# Reading the interface: a minibinder against segregation and condensation protein B

A phenylalanine at the end of a target helix, with leucines and another phenylalanine nearby, marks the hydrophobic centre of this binding site. The target is segregation and condensation protein B from an unclassified Elusimicrobiota bacterium, and the binder is a 63-residue protein with two helices. All structures and changes in binding described here come from computation, not measurement.

Target sequence: MELKKIIETLLFITDEPLRTEKIARICEIKDSKRVEEKLEELKYQYDMENRALSVMKIAGGWQMSTRNEYSLWIRKLYQTRLTLRLSNAGLETLSIIAYRQPITRAEIEAIRGVDVIGPLETLIERKLITVVGRKETVGRPILYGTTEEFLRQFGLNSLEDLPKLDTVVSRESIDVIDGKIKAQNAEDPASAPQLFEQSVPRPEKAEEKAGRNSASGAPDAVPLPIAREDGSHADGQAENGEKN

Starting binder: EKITLDQALFAFALLIFQKYEKNPNFKISKELFEQILKKLEEKKEKYKELYEEGKKLYEKYFG

This is the structural model for those sequences.
């Protein structure tokens, strides 16, 4: 049984990135460097043969993926099935939580200027956010944060993969300079004036629900067309995705 | 708290556009993409470059 073909099969069937050590354990190989070498050979082979698929290393391990050139056809295939939809209010609320978590409802409302109960309920129902604790202040209000499902929907391995404020500033013109805000508020709350300098605990605190969910956190895309064949069942009406 | 609403939306838009360029399996709804473009357009003097990148991606993938 050829090791490289075994690895290729595992990358094909998995719905999550595989760490080299896990592959080595499955293959009963003590030296994970040998597995790493085969993974690099697969990557090189797929690139040199100009295949529609690629083998790549990402923060969570190795995975097989499709290349950008073919994304239009992939979207056509999946457009009725794996499409994230949010209202305007949901998008704004999720964006705030993603970058300011852990955060209370009142803090979100202060930023948005409107009531956010509806968006919060919808984001929770969609499993994009969850309760991650309570703030130690009067009333002990609920703190919200993003989930592993949020990471999967946006193709992130961790919250640290979110664009940093420095990247945002480098892509803007002058108005962010006025804020100077956040380039350092997470780390240097004392230095520059800024619009929001709150130094809340970092998103990594979402770990309360992490763990197991990462195993099911593969990217949304079905690695290959297997599921399509069964179209009749799915009850795929998934409920609908209607607002709510 | 460290990022304004506009900057959070801008950073989120940047994430999505980068994923469209680098990950062929990534997708969001056309409606959500359009919402992001609309938000960038409302502030396009601040986010002109990203707005134009988004428009190019929109034409490529939804046009």

That phenylalanine is the target's Phe154. The binder's first helix initially lies against it and against Leu91, Ser95 and Tyr99, while the connecting loop and second helix follow the target from Leu84 to Glu92. Every substitution is in the binder. Each variant is compared with the parent, the best design so far, and its substitutions are carried forward only if it comes out ahead.

## 1. p.Ile3Trp

p.Ile3Trp is predicted to be strongly deleterious. Binder Ile3, just before the first helix, rests against the target's Tyr99 and Leu165. With tryptophan there, the binder cannot be placed reliably, which suggests that the large indole ring does not fit.

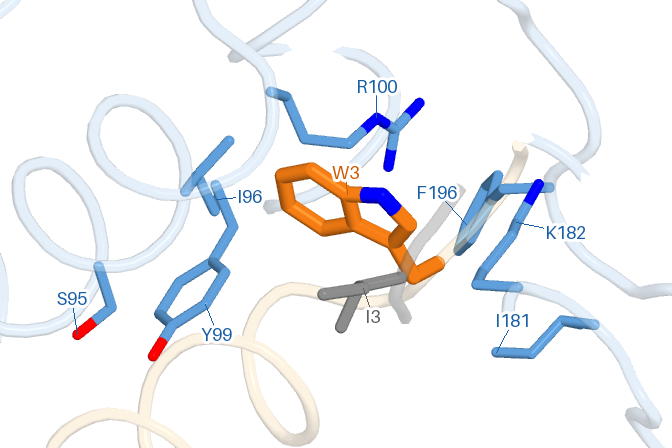
p.Ile3Trp overlaid on the parent's pose near Ile96, Tyr99 and Arg100, with the old side chain gray, the new one orange and target residues blue. In every panel, a dashed line is a polar contact in that particular model; the discussion ignores those that don't recur across predictions.

## 2. p.Tyr47Pro + p.Tyr61His

With p.Tyr47Pro + p.Tyr61His, predicted binding is reduced. Both positions are in the second helix. Tyr61 touches the target's Ser71, a contact histidine does not keep, and the binder shifts. Neither residue at position 47 engages the target consistently, but proline lacks a backbone NH and may disrupt the helix. Either substitution could be responsible.

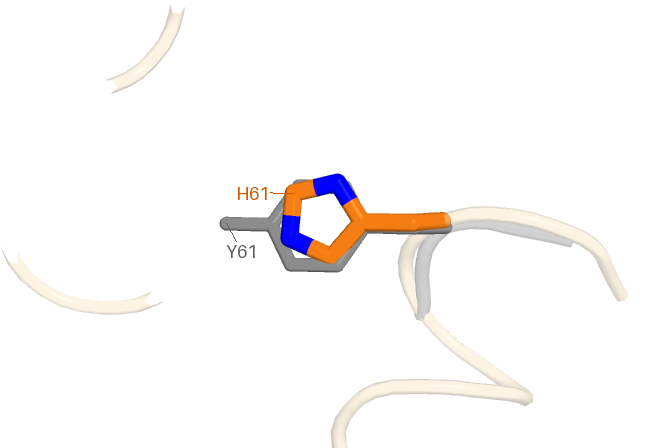
p.Tyr61His with the parent overlaid on the new pose and no target residue close enough to draw.

## 3. p.Glu49Gln + p.Leu50Met

The variant p.Glu49Gln + p.Leu50Met comes out behind in the prediction. In the second helix, Glu49 forms a salt bridge with the target's Arg171, while Leu50 has no lasting contact. The variant's pose is uncertain. Losing the negative charge is a plausible cause, though the methionine may also contribute.

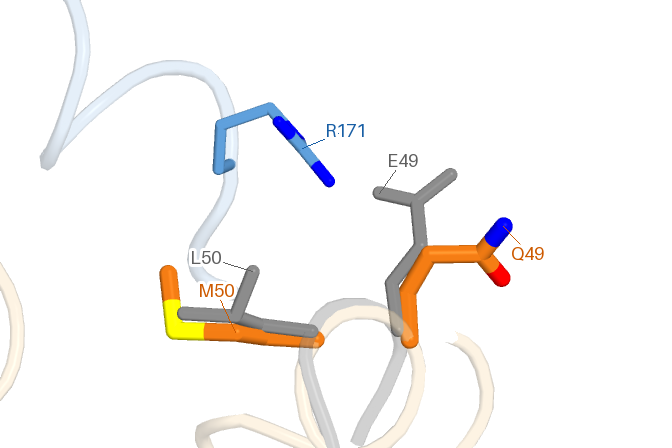
p.Glu49Gln + p.Leu50Met overlaid on the parent's pose beside target Arg171.

## 4. p.Phe12Tyr

The p.Phe12Tyr variant is predicted to bind much worse. Phe12 projects from the first helix into a pocket lined by the target's Leu91, Leu94, Phe150 and Phe154. Tyrosine adds only a hydroxyl, yet no dependable pose remains. Burying a polar group among hydrocarbons is costly, and the pocket may also lack room for it.

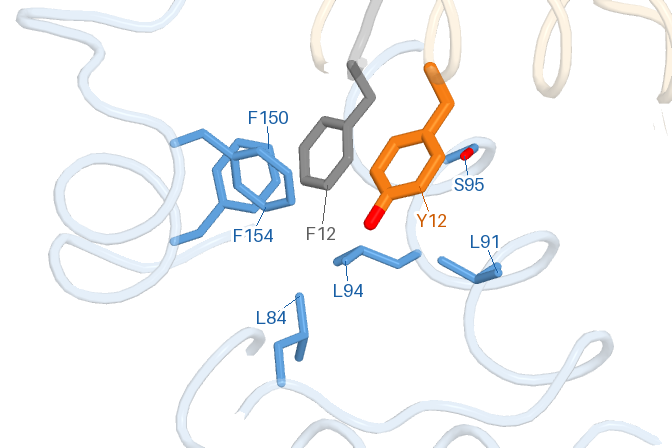
p.Phe12Tyr among target Leu91, Leu94, Phe150 and Phe154.

## 5. p.Glu1Met + p.Ser29Asn

Predicted binding is sharply reduced by p.Glu1Met + p.Ser29Asn. The terminal Glu1 only grazes the target's Val200. Ser29, in the connecting loop, hydrogen-bonds to the target's Leu84 backbone through both its own backbone and its side chain, and lies against Arg85. The variant has no reliable placement. Disturbing this close fit seems the likelier cause, but neither substitution is tested alone.

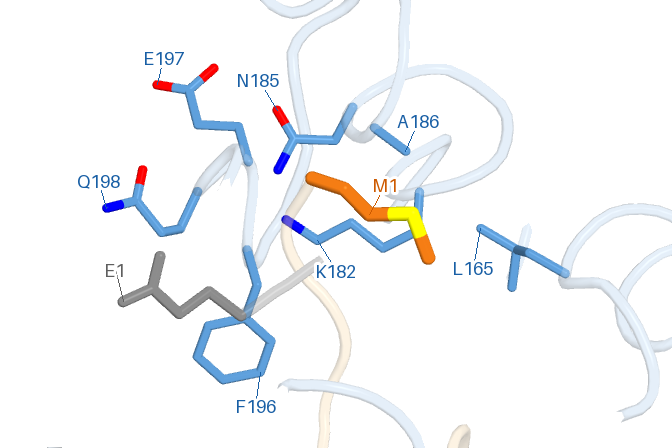
p.Glu1Met overlaid on the parent's pose near target Leu165, Lys182 and Phe196.

## 6. p.Phe26Ile

p.Phe26Ile is predicted to be deleterious. The ring of this loop residue meets the target's Phe154, and its backbone hydrogen-bonds to Arg75. Isoleucine leaves the pose in doubt. It is hydrophobic too, but its shorter, branched shape probably cannot replace a flat aromatic face.

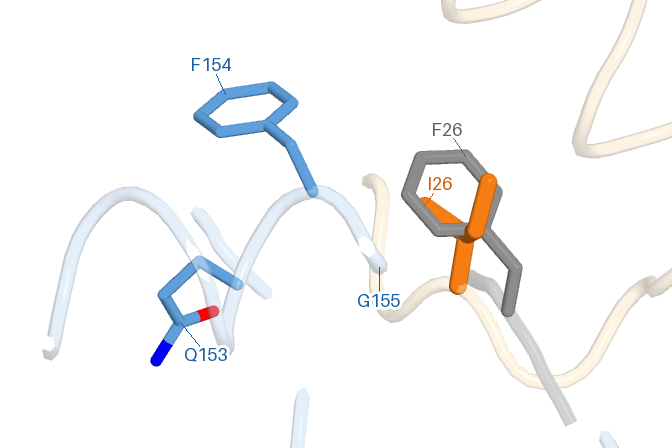
p.Phe26Ile overlaid on the parent's pose beside target Gln153, Phe154 and Gly155.

## 7. p.Tyr20Leu

p.Tyr20Leu comes out ahead in the prediction and becomes the parent. Tyr20, late in the first helix, only brushes the target's Asn68, and leucine makes no consistent contact. However, the binder repositions, bringing its Leu14, Phe17 and Gln18 against the target's Ser173, Ile177 and Val176, respectively. The benefit appears indirect, and the contacts do not explain why leucine prompts the move.

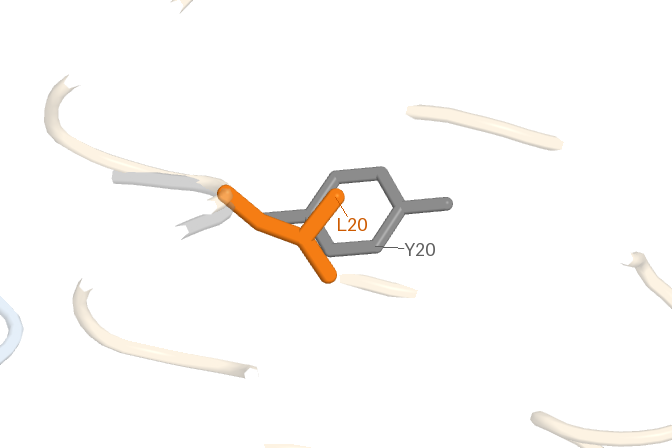
p.Tyr20Leu with the parent overlaid on the new pose and no target residue within drawing range.

## 8. p.Phe10Tyr + p.Leu32Phe

The pair p.Phe10Tyr + p.Leu32Phe is predicted to bind far worse. Position 10, in the first helix, skims the target's Val168 with either ring. In the second helix, Phe32 keeps leucine's contacts with the target's Leu84 and Leu91 and adds Arg85 and Leu86. Elsewhere, binder Gln35 gains a hydrogen bond to the Leu86 backbone, but Ile36 loses Leu91 and Glu53 loses Ile177. The larger ring may displace its neighbours, although the added hydroxyl at position 10 cannot be excluded.

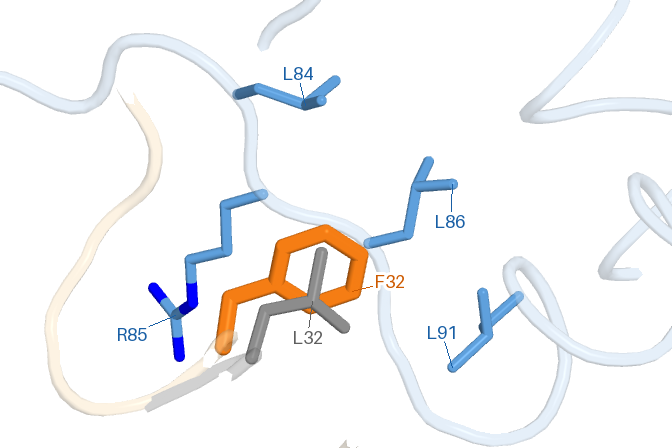
p.Leu32Phe beside target Leu84, Arg85, Leu86 and Leu91, with the parent overlaid on the new pose.

## 9. p.Lys22Leu + p.Ile36Phe

For p.Lys22Leu + p.Ile36Phe, predicted binding is reduced. At the end of the first helix, leucine meets the target's Val176 more fully than lysine does. In the second helix, Phe36 keeps isoleucine's contact with Leu91. The pose shifts, however, and despite new contacts with Ile111 and Tyr78, binder Lys27 loses its backbone hydrogen bond to Leu84 and Leu32 loses that residue too. These losses may outweigh the added hydrophobic contact.

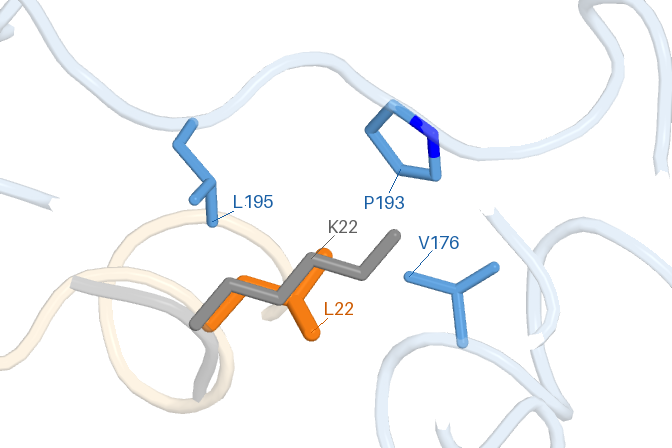
p.Lys22Leu near target Val176, Pro193 and Leu195, with the parent overlaid on the new pose.

## 10. p.Gln35Met

p.Gln35Met is predicted to be beneficial and is carried forward. In the parent, this second-helix glutamine has only a glancing contact with the target's Asn88. Methionine lies along both Ser87 and Asn88. Binder Lys39 gains a hydrogen bond to Asn88 and Ser29 meets Arg85, while Leu9 loses Glu92 and Ile36 loses Leu91. A flexible, nonpolar chain can probably cover this surface without the cost of stripping water from an amide.

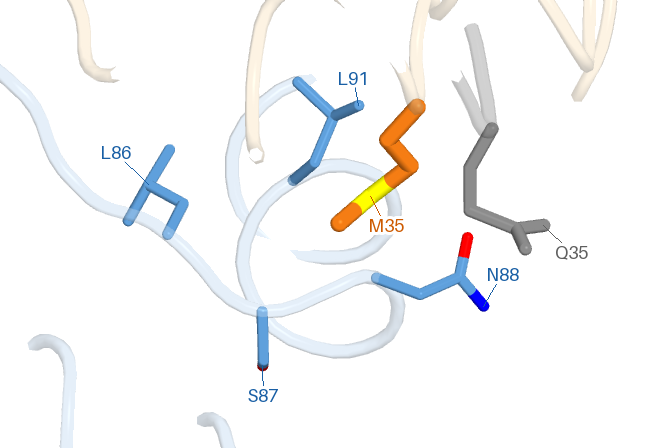
p.Gln35Met beside target Leu86, Ser87, Asn88 and Leu91.

## 11. p.Phe12Val + p.Asn25Ala

p.Phe12Val + p.Asn25Ala falls far behind in the prediction. Valine retains the target's Ser95 and Phe154 but no longer reaches Leu91, Leu94 or Phe150. In the loop, Asn25 scarcely meets Pro193, whereas alanine touches Arg75 and Tyr78 in a shifted pose. Binder Leu14 and Phe17 also lose Ile177. An underfilled pocket is the likely problem, though the substitutions are not separated.

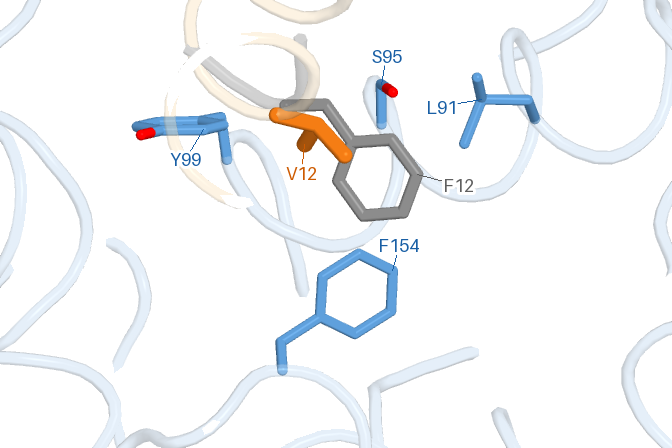
p.Phe12Val among target Leu91, Ser95, Tyr99 and Phe154, with the parent overlaid on the new pose.

## 12. p.Lys19Ser + p.Asn23Tyr

Predicted binding is improved by p.Lys19Ser + p.Asn23Tyr, and this variant becomes the parent. In the first helix, Lys19 hydrogen-bonds to the target's Gly155 backbone. Serine instead bonds to the backbone of Phe154 and sits against that residue. In the loop, Asn23 only brushes Ala190 and Ala192, whereas tyrosine hydrogen-bonds to the Arg152 backbone and covers Gln153, Phe154 and Gly155.

Helix ends often expose backbone groups that suit hydroxyl partners, and the small serine may make room for the ring. The credit belongs to the pair. Elsewhere, binder Phe12 gains Tyr99, Leu15 gains Leu162, and Phe26 replaces Ile28 against Leu84.

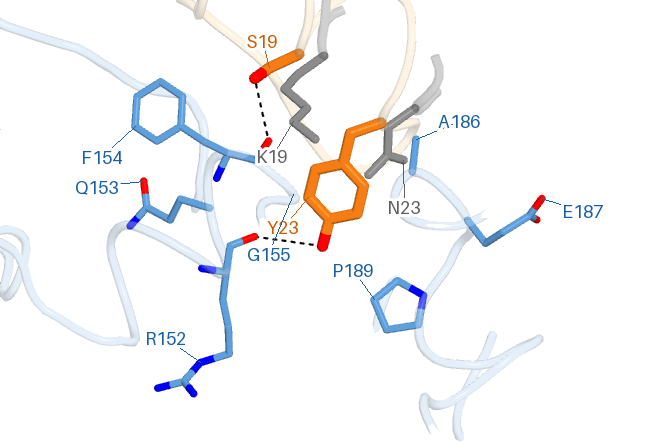
p.Lys19Ser + p.Asn23Tyr beside target Arg152, Gln153, Phe154 and Gly155.

## 13. p.Leu32Gln

The p.Leu32Gln variant is predicted to bind worse. Leu32 now nestles among the target's Leu84, Arg85, Leu86 and Leu91. Glutamine hydrogen-bonds to the Leu84 and Leu86 backbones but gives up Leu91. The binder shifts, and its Ser29 loses the backbone pairing with Leu84. The new hydrogen bonds apparently do not repay the lost hydrophobic fit and loop contacts.

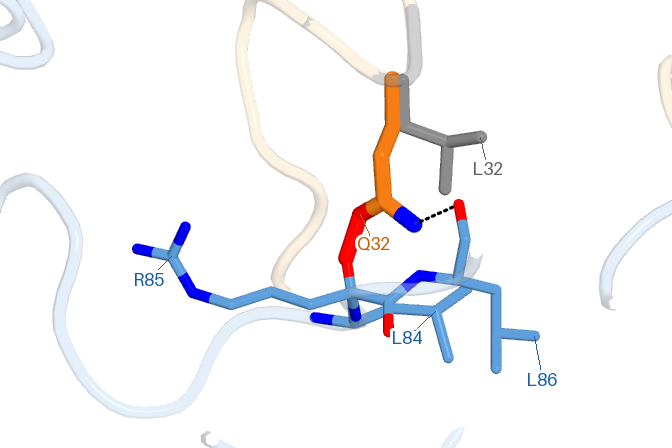
p.Leu32Gln beside target Leu84, Arg85 and Leu86, with the parent overlaid on the new pose.

## 14. p.Met35Ser

With p.Met35Ser, the design comes out behind in the prediction. Serine hydrogen-bonds to the target's Asn88 but gives up methionine's packing along Ser87 and Asn88. Farther away, binder Ser19 loses its hold on Phe154. Together with the glutamine comparison, this suggests that nonpolar coverage matters more here than hydrogen-bonding ability.

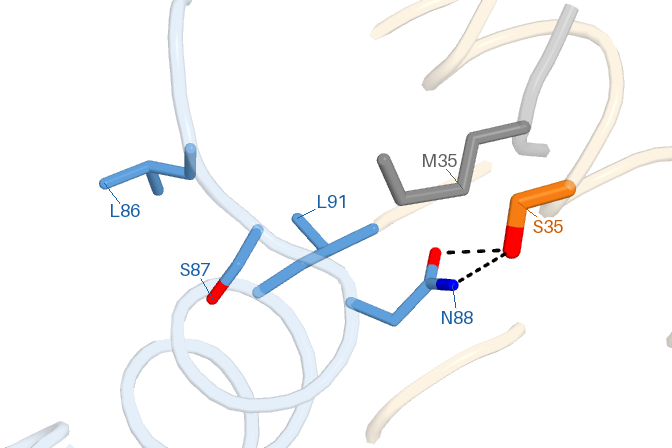
p.Met35Ser beside target Leu86, Ser87, Asn88 and Leu91.

## 15. p.Phe12Ile

p.Phe12Ile is predicted to be highly deleterious. Isoleucine keeps the target's Ser95 and Tyr99 but loses Leu91, Leu94, Ala98, Phe150 and Phe154, and the pose shifts. With tyrosine and the valine-containing variant also far behind, the pocket appears to need a ring that is both deep-reaching and wholly nonpolar.

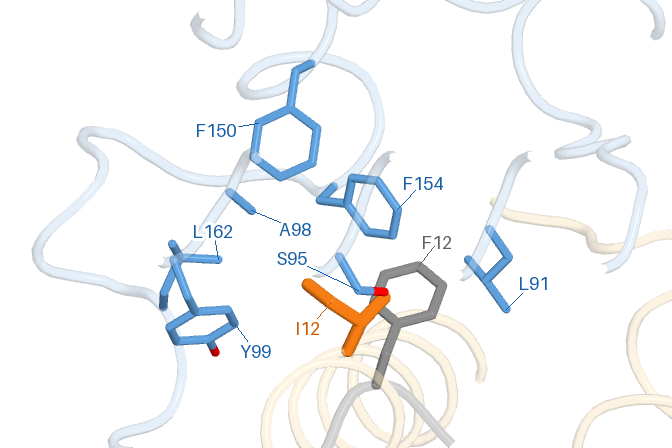
p.Phe12Ile among target Leu91, Ser95, Ala98, Tyr99, Phe150 and Phe154.

## 16. p.Ser19Asn + p.Lys39Arg

Predicted binding is reduced with p.Ser19Asn + p.Lys39Arg. Asparagine keeps the hydrogen bond to the target's Phe154 backbone but loses serine's close fit. In the second helix, arginine keeps the salt bridge to Glu92 but lacks lysine's hydrogen bond to Asn88 and contact with Leu91. The binder shifts, and its Tyr23 leaves Gln153 and Phe154. Both replacements preserve the general chemistry, so the added bulk of either may be the difficulty.

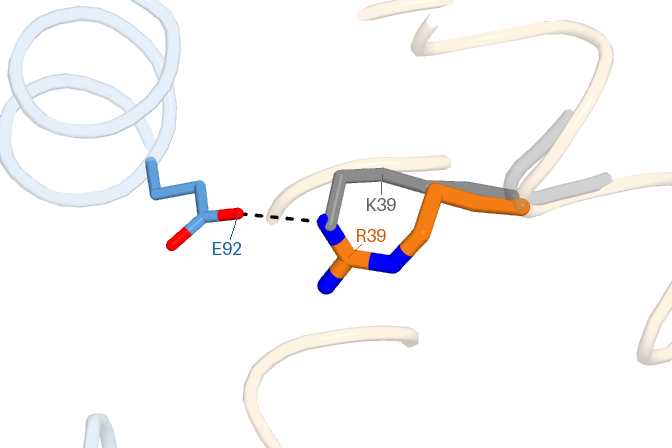
p.Lys39Arg beside target Glu92, with the parent overlaid on the new pose.

## 17. p.Ile3Val

p.Ile3Val is predicted to be neutral, so the parent is kept. Ile3 now lies against the target's Arg100, and valine keeps that contact while adding Leu165. Binder Glu31 also gains a salt bridge with Arg85, without a net benefit. The position seems to tolerate a slightly smaller side chain, in contrast to tryptophan's bulk.

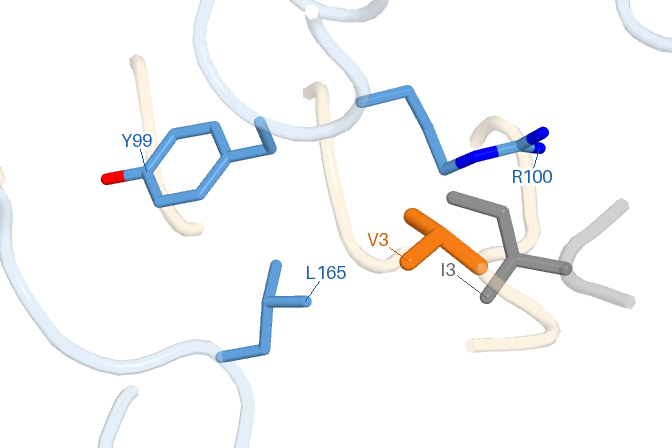
p.Ile3Val beside target Tyr99, Arg100 and Leu165.

## What the predictions favor

The best design carries p.Lys19Ser + p.Tyr20Leu + p.Asn23Tyr + p.Gln35Met. It is predicted to bind far better than the starting binder, with a confidently modelled interface.

Final binder: EKITLDQALFAFALLIFQSLEKYPNFKISKELFEMILKKLEEKKEKYKELYEEGKKLYEKYFG

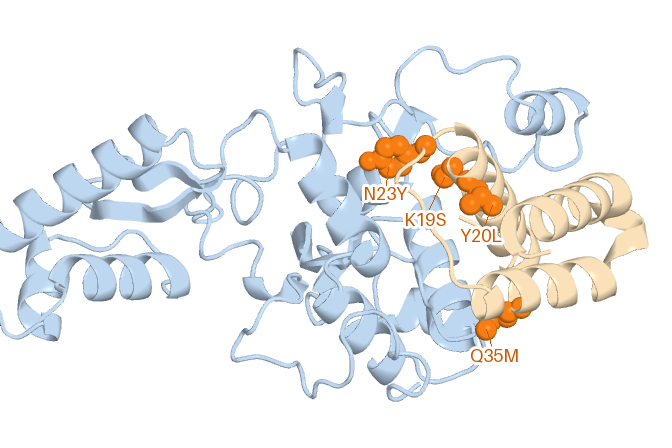
The final complex, with the target pale blue, the binder pale orange and side chains that differ from the start as orange spheres.

Above all, the predictions favor phenylalanine at binder position 12, filling the target pocket formed by Leu91, Leu94, Phe150 and Phe154. Around the target's Phe154, they favor an aromatic residue at binder position 26 and the combination of Ser19 and Tyr23, whose side chains bond to the target backbone.

Along the target's Leu84 to Glu92 stretch, they favor leucine at binder position 32 and methionine at 35. Ser29 and Lys39 are worth keeping for their backbone pairing and salt bridge, although both are changed only in combination. Leucine at 20 seems to help indirectly, and position 3 accepts isoleucine or valine.

The predictions disfavor a hydroxyl or a shorter branched chain at binder position 12, tryptophan at 3, and polar replacements that trade packing for hydrogen bonds at 32 or 35. A new local contact is also no assurance of better predicted binding when the binder loses its backbone pairing with the target's Leu84.